# Nanobody substitutions against a DUF1918 domain

The target is a DUF1918 domain-containing protein from Micrococcaceae.

Target sequence: MPVDKNTVVHSCHELTAGDEIVARSMGSLVHRGRVAERVPDHGLFWIMDELSGGRRLLDMSDLEIVRVPSAAIPANTNTEQTAD

Starting nanobody, numbered sequentially like the target: QVQLVESGGGLVQAGGSLRLSCAASGYTSGILMIGWYRQAPGKERELVAGIIISRGSPYYADSVKGRFTISRDNAKNTVYLQMNSLKPEDTAVYYCAAHIRYGPNYEYWGQGTQVTVSS

Folding the sequences together gives this model.
């Protein structure tokens, strides 16, 4: 489903791998990245942090998650996932 | 700063059991989840079990549900992974990780403990 404006996400089941999100805590932006993997029954999901390139685990119970339109998606992405 | 020390790995026959320990020290109040990961040769590191600190809720990967149990001893700052009915495909280096809610250092990792399951 295309994203053409900001949408507040209320459930981990609404997220799809590749969705770009921002996370806010008490009104402040604290994380930004693309959804990688979800743990839907526990409200947890992983993002790839766009600045650091690392994986970060987020908890929806602590955060307001907003799905945002993708700014740019690299063509022919061959993304190697490395846990570190 | 969080330091994590794993122990309890070893060699075990298929069908056997092991208990891994992850002792956490340092500043632990910001931890979201303590997780057990494993990495087999040539494979990506994967989360197999975790405990969400605020809720005490366990998470398990499908491949280990019903066989592995994660638990926490708050008094000792230690997380355990009880691994039962072990299979050769469980062979890996097992890592304990602490996932931090905020800040520039959002993950801390132990050095890992080898688990080898022979058929």

All structures and outcomes here are computed predictions, not measurements.

## Step 1

Problem: The starting nanobody, the first parent sequence, has no reliable placement on the target, so its contacts are unknown. How does p.Leu32Phe in CDR1 fare?

Solution: It ranks about level and is set aside. Swapping a branched hydrophobic side chain for a larger aromatic one leaves the placement uncertain.

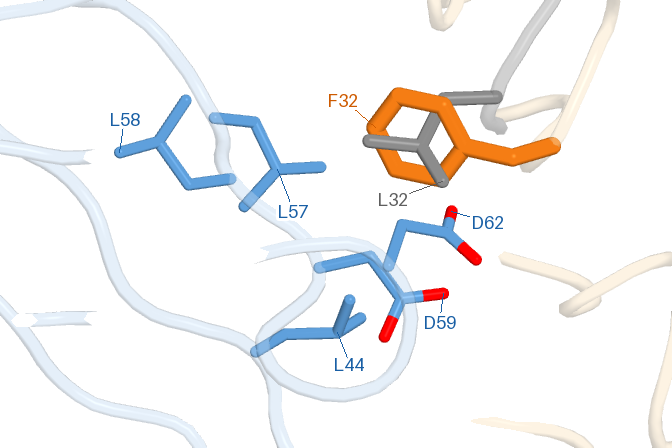
The p.Leu32Phe site with target Leu57, Leu58 and Asp59, showing the old side chain in gray, the new in orange and target residues in blue. These views use one predicted model apiece and draw its polar contacts as dashes; the text counts only contacts that most of the models share.

## Step 2

Problem: What follows from p.Leu32Tyr + p.Tyr59Thr + p.Arg101Tyr, one substitution per CDR, at positions without known partners?

Solution: The variant ranks worse. It moves aromatic bulk around and removes a positive charge, but no dependable contacts single out a cause.

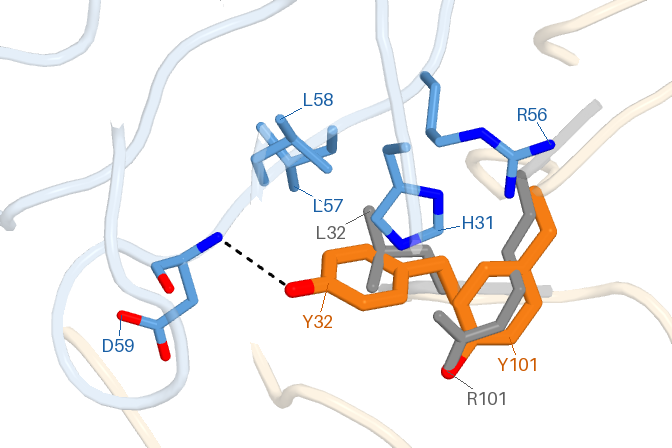
Substitutions p.Leu32Tyr and p.Arg101Tyr with target His31, Arg56 and Leu57, the old binder overlaid on the new pose.

## Step 3

Problem: None of the residues replaced in p.Arg55Leu + p.Tyr59Arg + p.Arg101Ile has an established contact. What happens when CDR2 and CDR3 each trade an arginine for a hydrophobe, and CDR2 gains one elsewhere?

Solution: This combination ranks worse. Its placement is still unresolved, and the three effects cannot be separated.

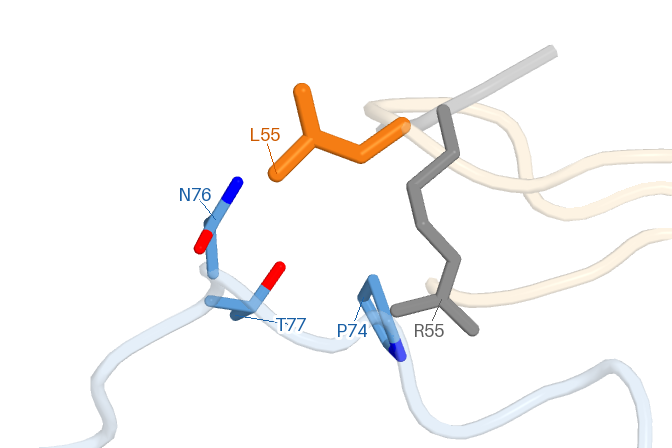
Substitution p.Arg55Leu with target Pro74, Asn76 and Thr77, the old binder overlaid on the new pose.

## Step 4

Problem: Binder Ser57 in CDR2 has no known partner. What does p.Ser57Thr do?

Solution: The ranking holds steady, and the parent sequence stays. Threonine keeps the hydroxyl and adds a methyl group without settling the complex.

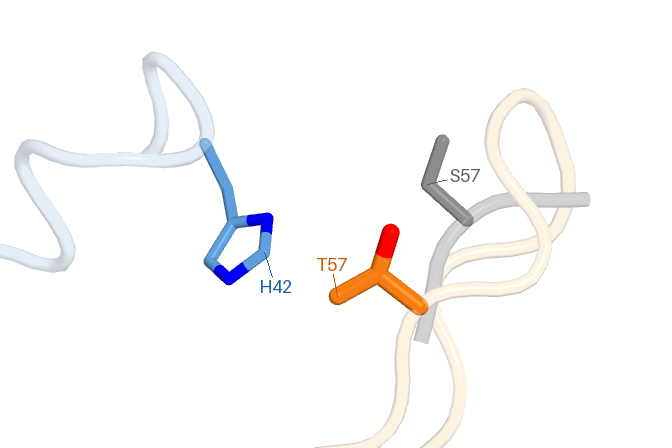
The p.Ser57Thr site with target His42.

## Step 5

Problem: How does CDR3, its contacts undefined, respond to p.Tyr102Phe + p.Tyr106Pro + p.Glu107Asp?

Solution: The design ranks worse. A hydroxyl goes, proline constrains the backbone and an acidic side chain shortens, but without a trustworthy pose any could be responsible.

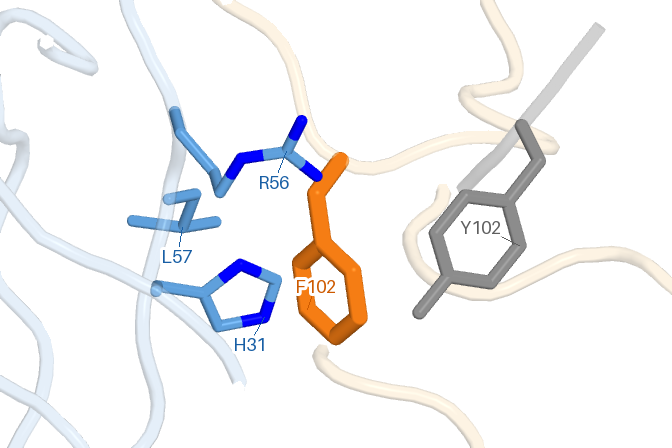
Substitution p.Tyr102Phe with target His31, Arg56 and Leu57, the old binder overlaid on the new pose.

## Step 6

Problem: Binder Tyr102 in CDR3 has no assigned contact. What comes of replacing its ring with a flexible amide, p.Tyr102Gln?

Solution: It ranks much like the parent sequence, which is retained. Glutamine just brushes target Ser25, apparently too little to matter.

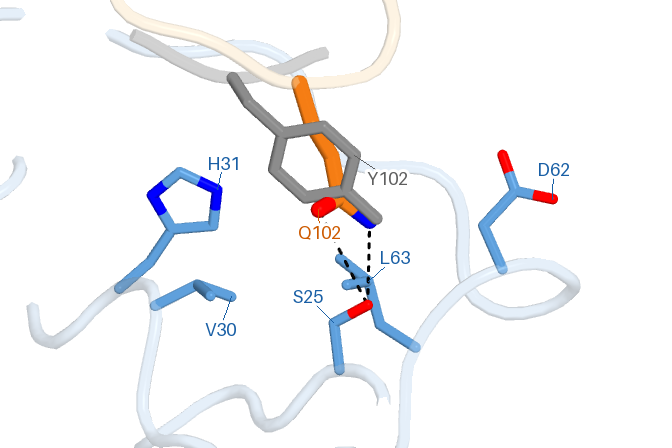
The p.Tyr102Gln site with target Ser25, Val30 and His31.

## Step 7

Problem: What is the effect of p.Tyr59Ala, which cuts a CDR2 residue with no known partner down to a methyl group?

Solution: The ranking is essentially unchanged, and alanine is not kept. Removing the ring alone does not yield a credible pose.

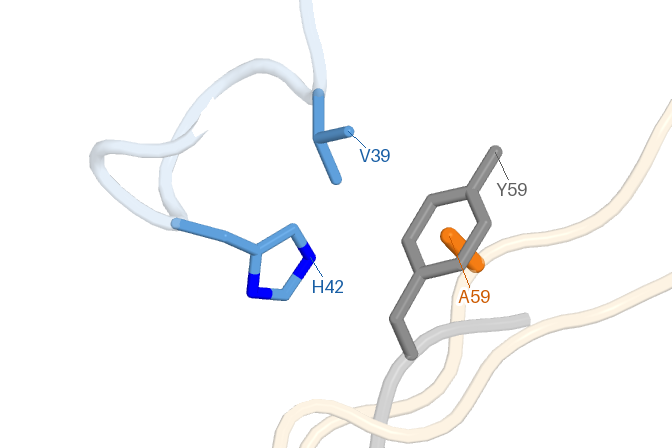
The p.Tyr59Ala site with target Val39 and His42.

## Step 8

Problem: The contacts of binder Arg55 in CDR2 are unresolved. Where does p.Arg55Tyr rank?

Solution: It ranks worse. Arginine's charge or hydrogen-bond donors may be useful here, though neither model is certain enough to show how.

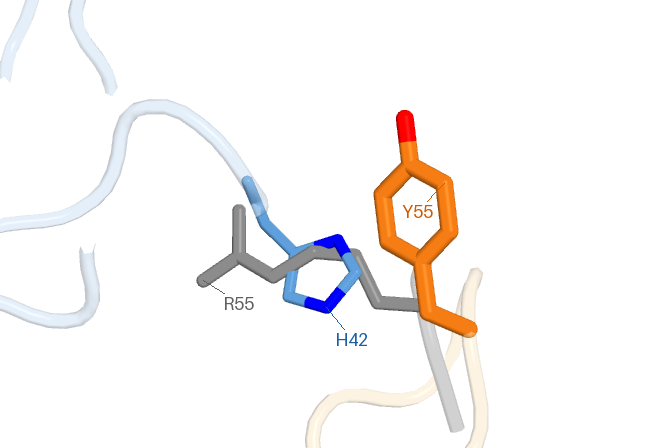
Substitution p.Arg55Tyr with target His42, the old binder overlaid on the new pose.

## Step 9

Problem: Binder Leu32 still lacks a defined partner. What happens when p.Leu32Arg puts a charge in CDR1?

Solution: Arginine ranks worse, again without a settled pose. Since phenylalanine is tolerated, the position may prefer a nonpolar side chain.

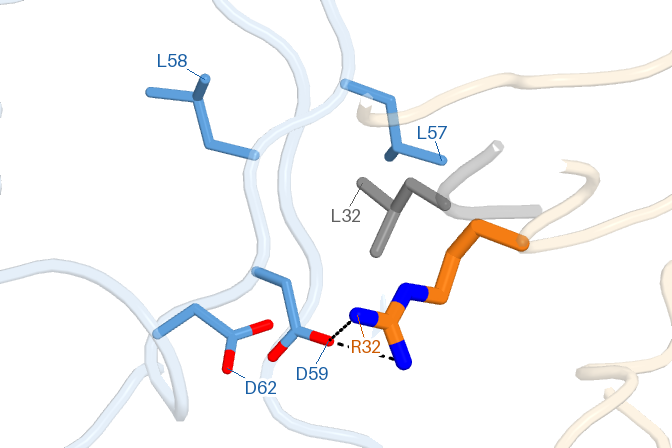
The p.Leu32Arg site with target Leu57, Asp59 and Asp62.

## Step 10

Problem: How does a shorter amide, p.Tyr102Asn, compare with the unplaced tyrosine in CDR3?

Solution: The two rank about equally, so tyrosine stays. Asparagine finds no dependable contact and, like glutamine, makes little difference in this background.

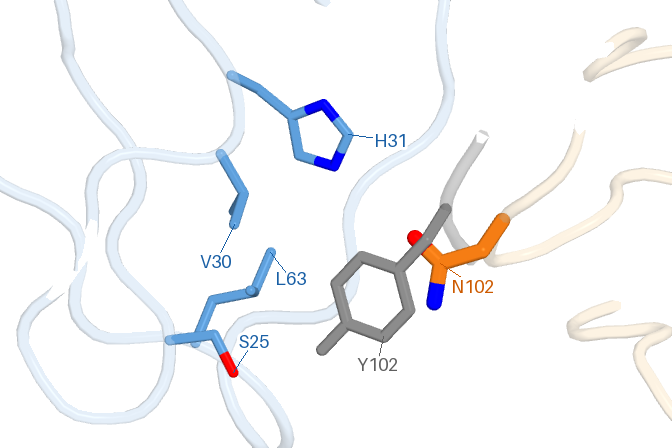
The p.Tyr102Asn site with target Ser25, Val30 and His31.

## Step 11

Problem: Binder His99, near the start of CDR3, has no established partner. What does p.His99Arg bring?

Solution: The substitution ranks worse. A long cation may fit less well than a compact ring, but the uncertain placement cannot confirm this.

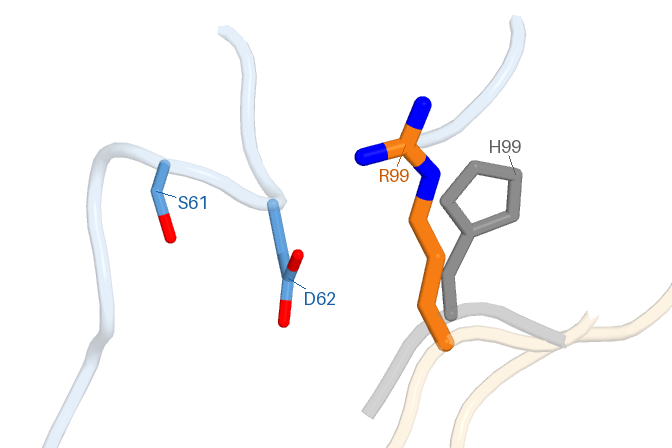
Substitution p.His99Arg with target Ser61 and Asp62, the old binder overlaid on the new pose.

## Step 12

Problem: With the contacts of binder Tyr59 in CDR2 still unknown, how does the aliphatic replacement p.Tyr59Leu fare?

Solution: It ranks far better and becomes the parent sequence. The nanobody now has a credible placement, with Leu59 resting against target His42. Leucine plausibly offers a nonpolar surface that alanine is too short to supply, in a shape that suits the site better than tyrosine's ring.

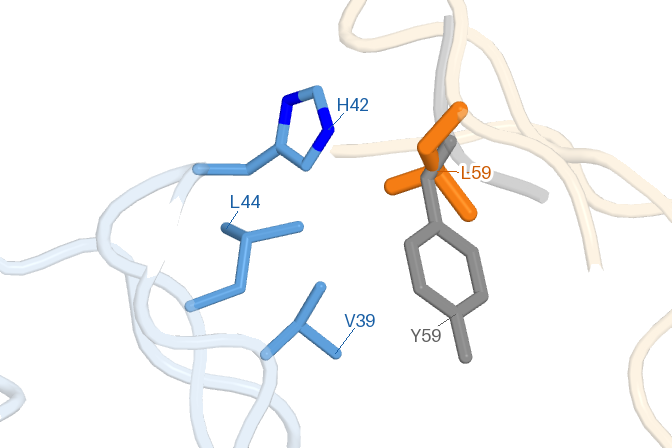
The p.Tyr59Leu site with target Val39, His42 and Leu44.

## Step 13

Problem: Binder Pro58 in CDR2 grazes target His42, while Tyr102 in CDR3 lies against target Val30 and His31. What follows from p.Pro58Leu + p.Tyr102Val?

Solution: The pair ranks far worse and is discarded. Leu58 makes no lasting contact, Val102 only skims target Arg56, and the backbone of binder Arg101 loses its hydrogen bond to target His31.

Valine probably cannot cover the surface that the ring does, and losing proline may loosen CDR2. Neither is tested alone. The neutral amide substitutions at position 102 come from a parent without a settled pose, so they say little about this interface.

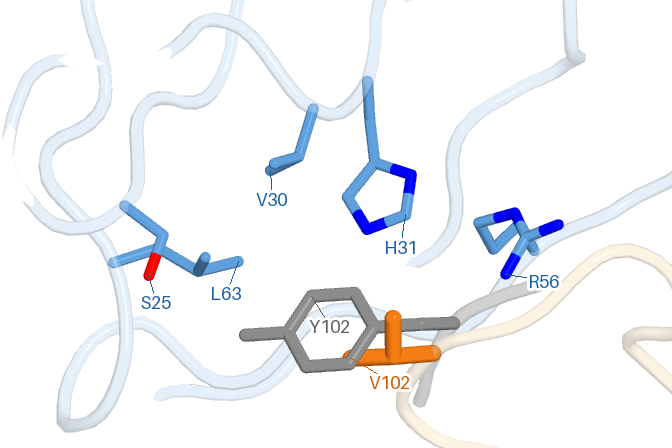
The p.Tyr102Val site with target Val30, His31 and Arg56.

## Step 14

Problem: Binder Leu32 in CDR1 contacts target Leu57, Leu58 and Asp59. In CDR3, Arg101 forms a salt bridge with target Asp62 and hydrogen-bonds through its backbone to target His31 and Arg56. How does p.Leu32Val + p.Arg101Lys compare?

Solution: It ranks better, and both substitutions carry forward. Val32 touches only target Leu57, while Lys101 preserves the salt bridge and both backbone bonds. In CDR2, Ile52 gains contact with target His42, and Ser54 gains a hydrogen bond to target Asp59. The smaller valine may let CDR2 settle closer, although lysine could equally contribute.

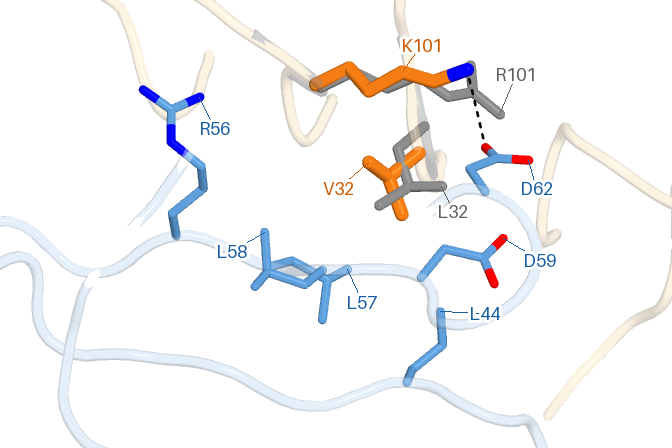
Substitutions p.Leu32Val and p.Arg101Lys with target Arg56, Leu57, Asp59 and Asp62.

## Step 15

Problem: In CDR2, Ile52 sits against target His42 and Leu44, and Ser57 has no persistent contact. In CDR3, Tyr106 hydrogen-bonds to target Asp49 and Ser52 and lies along Asp49, Gly54, Arg55 and Arg56. What results from p.Ile52Val + p.Ser57Glu + p.Tyr106Gly?

Solution: The trio ranks better and forms the new parent sequence. Glu57 leans on target His42 and hydrogen-bonds to it. Val52 only brushes target Leu44 and Asp59, Gly106 grazes target Arg55 and Arg56, and binder Ser54 loses its bond to target Asp59.

Binder Glu107, however, gains a hydrogen bond to target Trp46 and a salt bridge with target Arg55. Glycine may give it the room or flexibility to reach them. The new polar contacts seem to outweigh the losses, but no single substitution can take the credit.

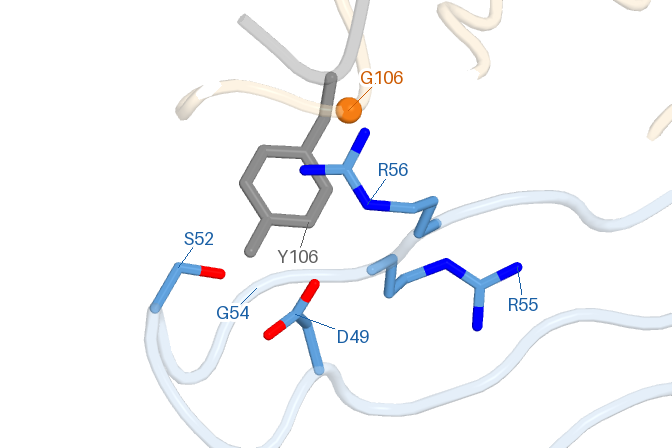
The p.Tyr106Gly site with target Asp49, Ser52, Arg55 and Arg56.

## Step 16

Problem: Binder Arg55 in CDR2 forms a salt bridge with target Asp59 and hydrogen-bonds to target Ser61 and the His42 backbone. What does the charge-preserving p.Arg55Lys do?

Solution: Lysine ranks worse, so arginine stays. Lys55 lies against target His42 and keeps the bond to its backbone, but loses Asp59 and Ser61. Binder Ser54 picks up hydrogen bonds to both and Val52 settles against target Leu44, while Glu57 loses its close fit with His42.

Arginine's broad guanidinium group can probably bridge partners that lysine's single amine cannot. Tyrosine's earlier result here fits that reading.

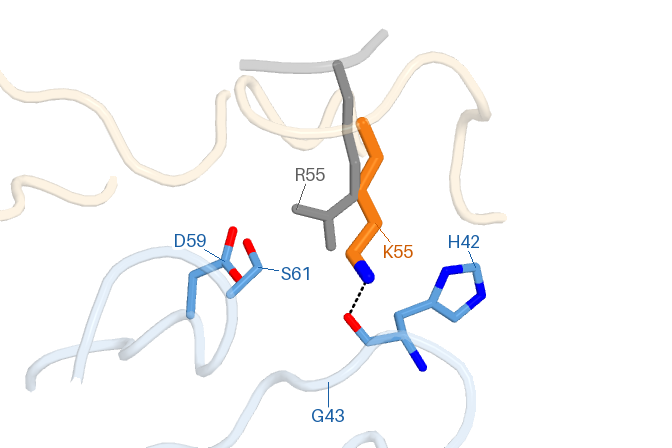
The p.Arg55Lys site with target His42, Asp59 and Ser61.

## Step 17

Problem: Binder Val32 in CDR1 contacts target Leu57, Ser54 in CDR2 skims target Asp59, and Glu107 in CDR3 bonds with target Trp46 and Arg55. Where does p.Val32Leu + p.Ser54Tyr + p.Glu107Tyr rank?

Solution: It ranks worse and is dropped. Leu32 adds contact with target Asp59, Tyr54 hydrogen-bonds to target Asp59 and Ser61, and binder Tyr102 gains a bond to target Ser25. However, Tyr107 merely rests against target Arg55, without the salt bridge or the Trp46 bond. Binder His99 also loses target Trp46, and Lys101 loses its salt bridge with target Asp62. The forfeited charge pairs probably outweigh the additions, though the substitutions are not separated.

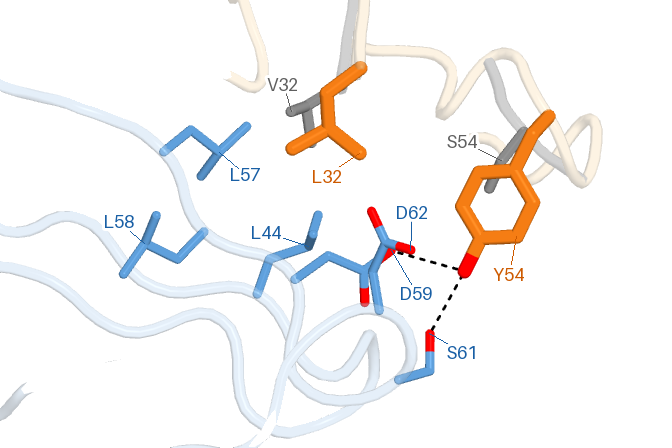
Substitutions p.Val32Leu and p.Ser54Tyr with target Leu57, Asp59 and Ser61.

## The best design and what the target wants

The design from step 15 is best overall, ranking far better than the start with a confidently predicted interface. It carries p.Leu32Val + p.Ile52Val + p.Ser57Glu + p.Tyr59Leu + p.Arg101Lys + p.Tyr106Gly.

Final sequence: QVQLVESGGGLVQAGGSLRLSCAASGYTSGIVMIGWYRQAPGKERELVAGIVISRGEPLYADSVKGRFTISRDNAKNTVYLQMNSLKPEDTAVYYCAAHIKYGPNGEYWGQGTQVTVSS

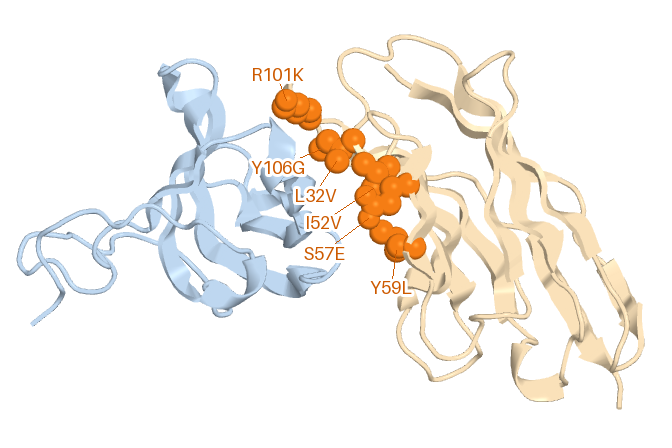
The final complex, with the target pale blue, the binder pale orange and side chains differing from the start as orange spheres.

In CDR2, the predictions favor leucine at position 59 against target His42, the only substitution shown to help by itself. Glu57 engages the same histidine, and Arg55 links its backbone to target Asp59 and Ser61.

In CDR3, they favor backbone hydrogen bonds from positions 100, 101 and 103 to target Arg56, with 101 also reaching His31. Around these sit a cation at 101 for target Asp62, an acid at 107 for target Arg55 and Trp46, and Tyr102 over target Val30 and His31. Binder His99 covers target Trp46 and Leu57, and the nonpolar Val32 and Met33 of CDR1 also meet Leu57.

The predictions argue against lysine or tyrosine at binder position 55 and arginine at 32 or 99. With less certainty, they also disfavor replacing Pro58 and Tyr102 together, or trading salt bridges for extra aromatic contacts.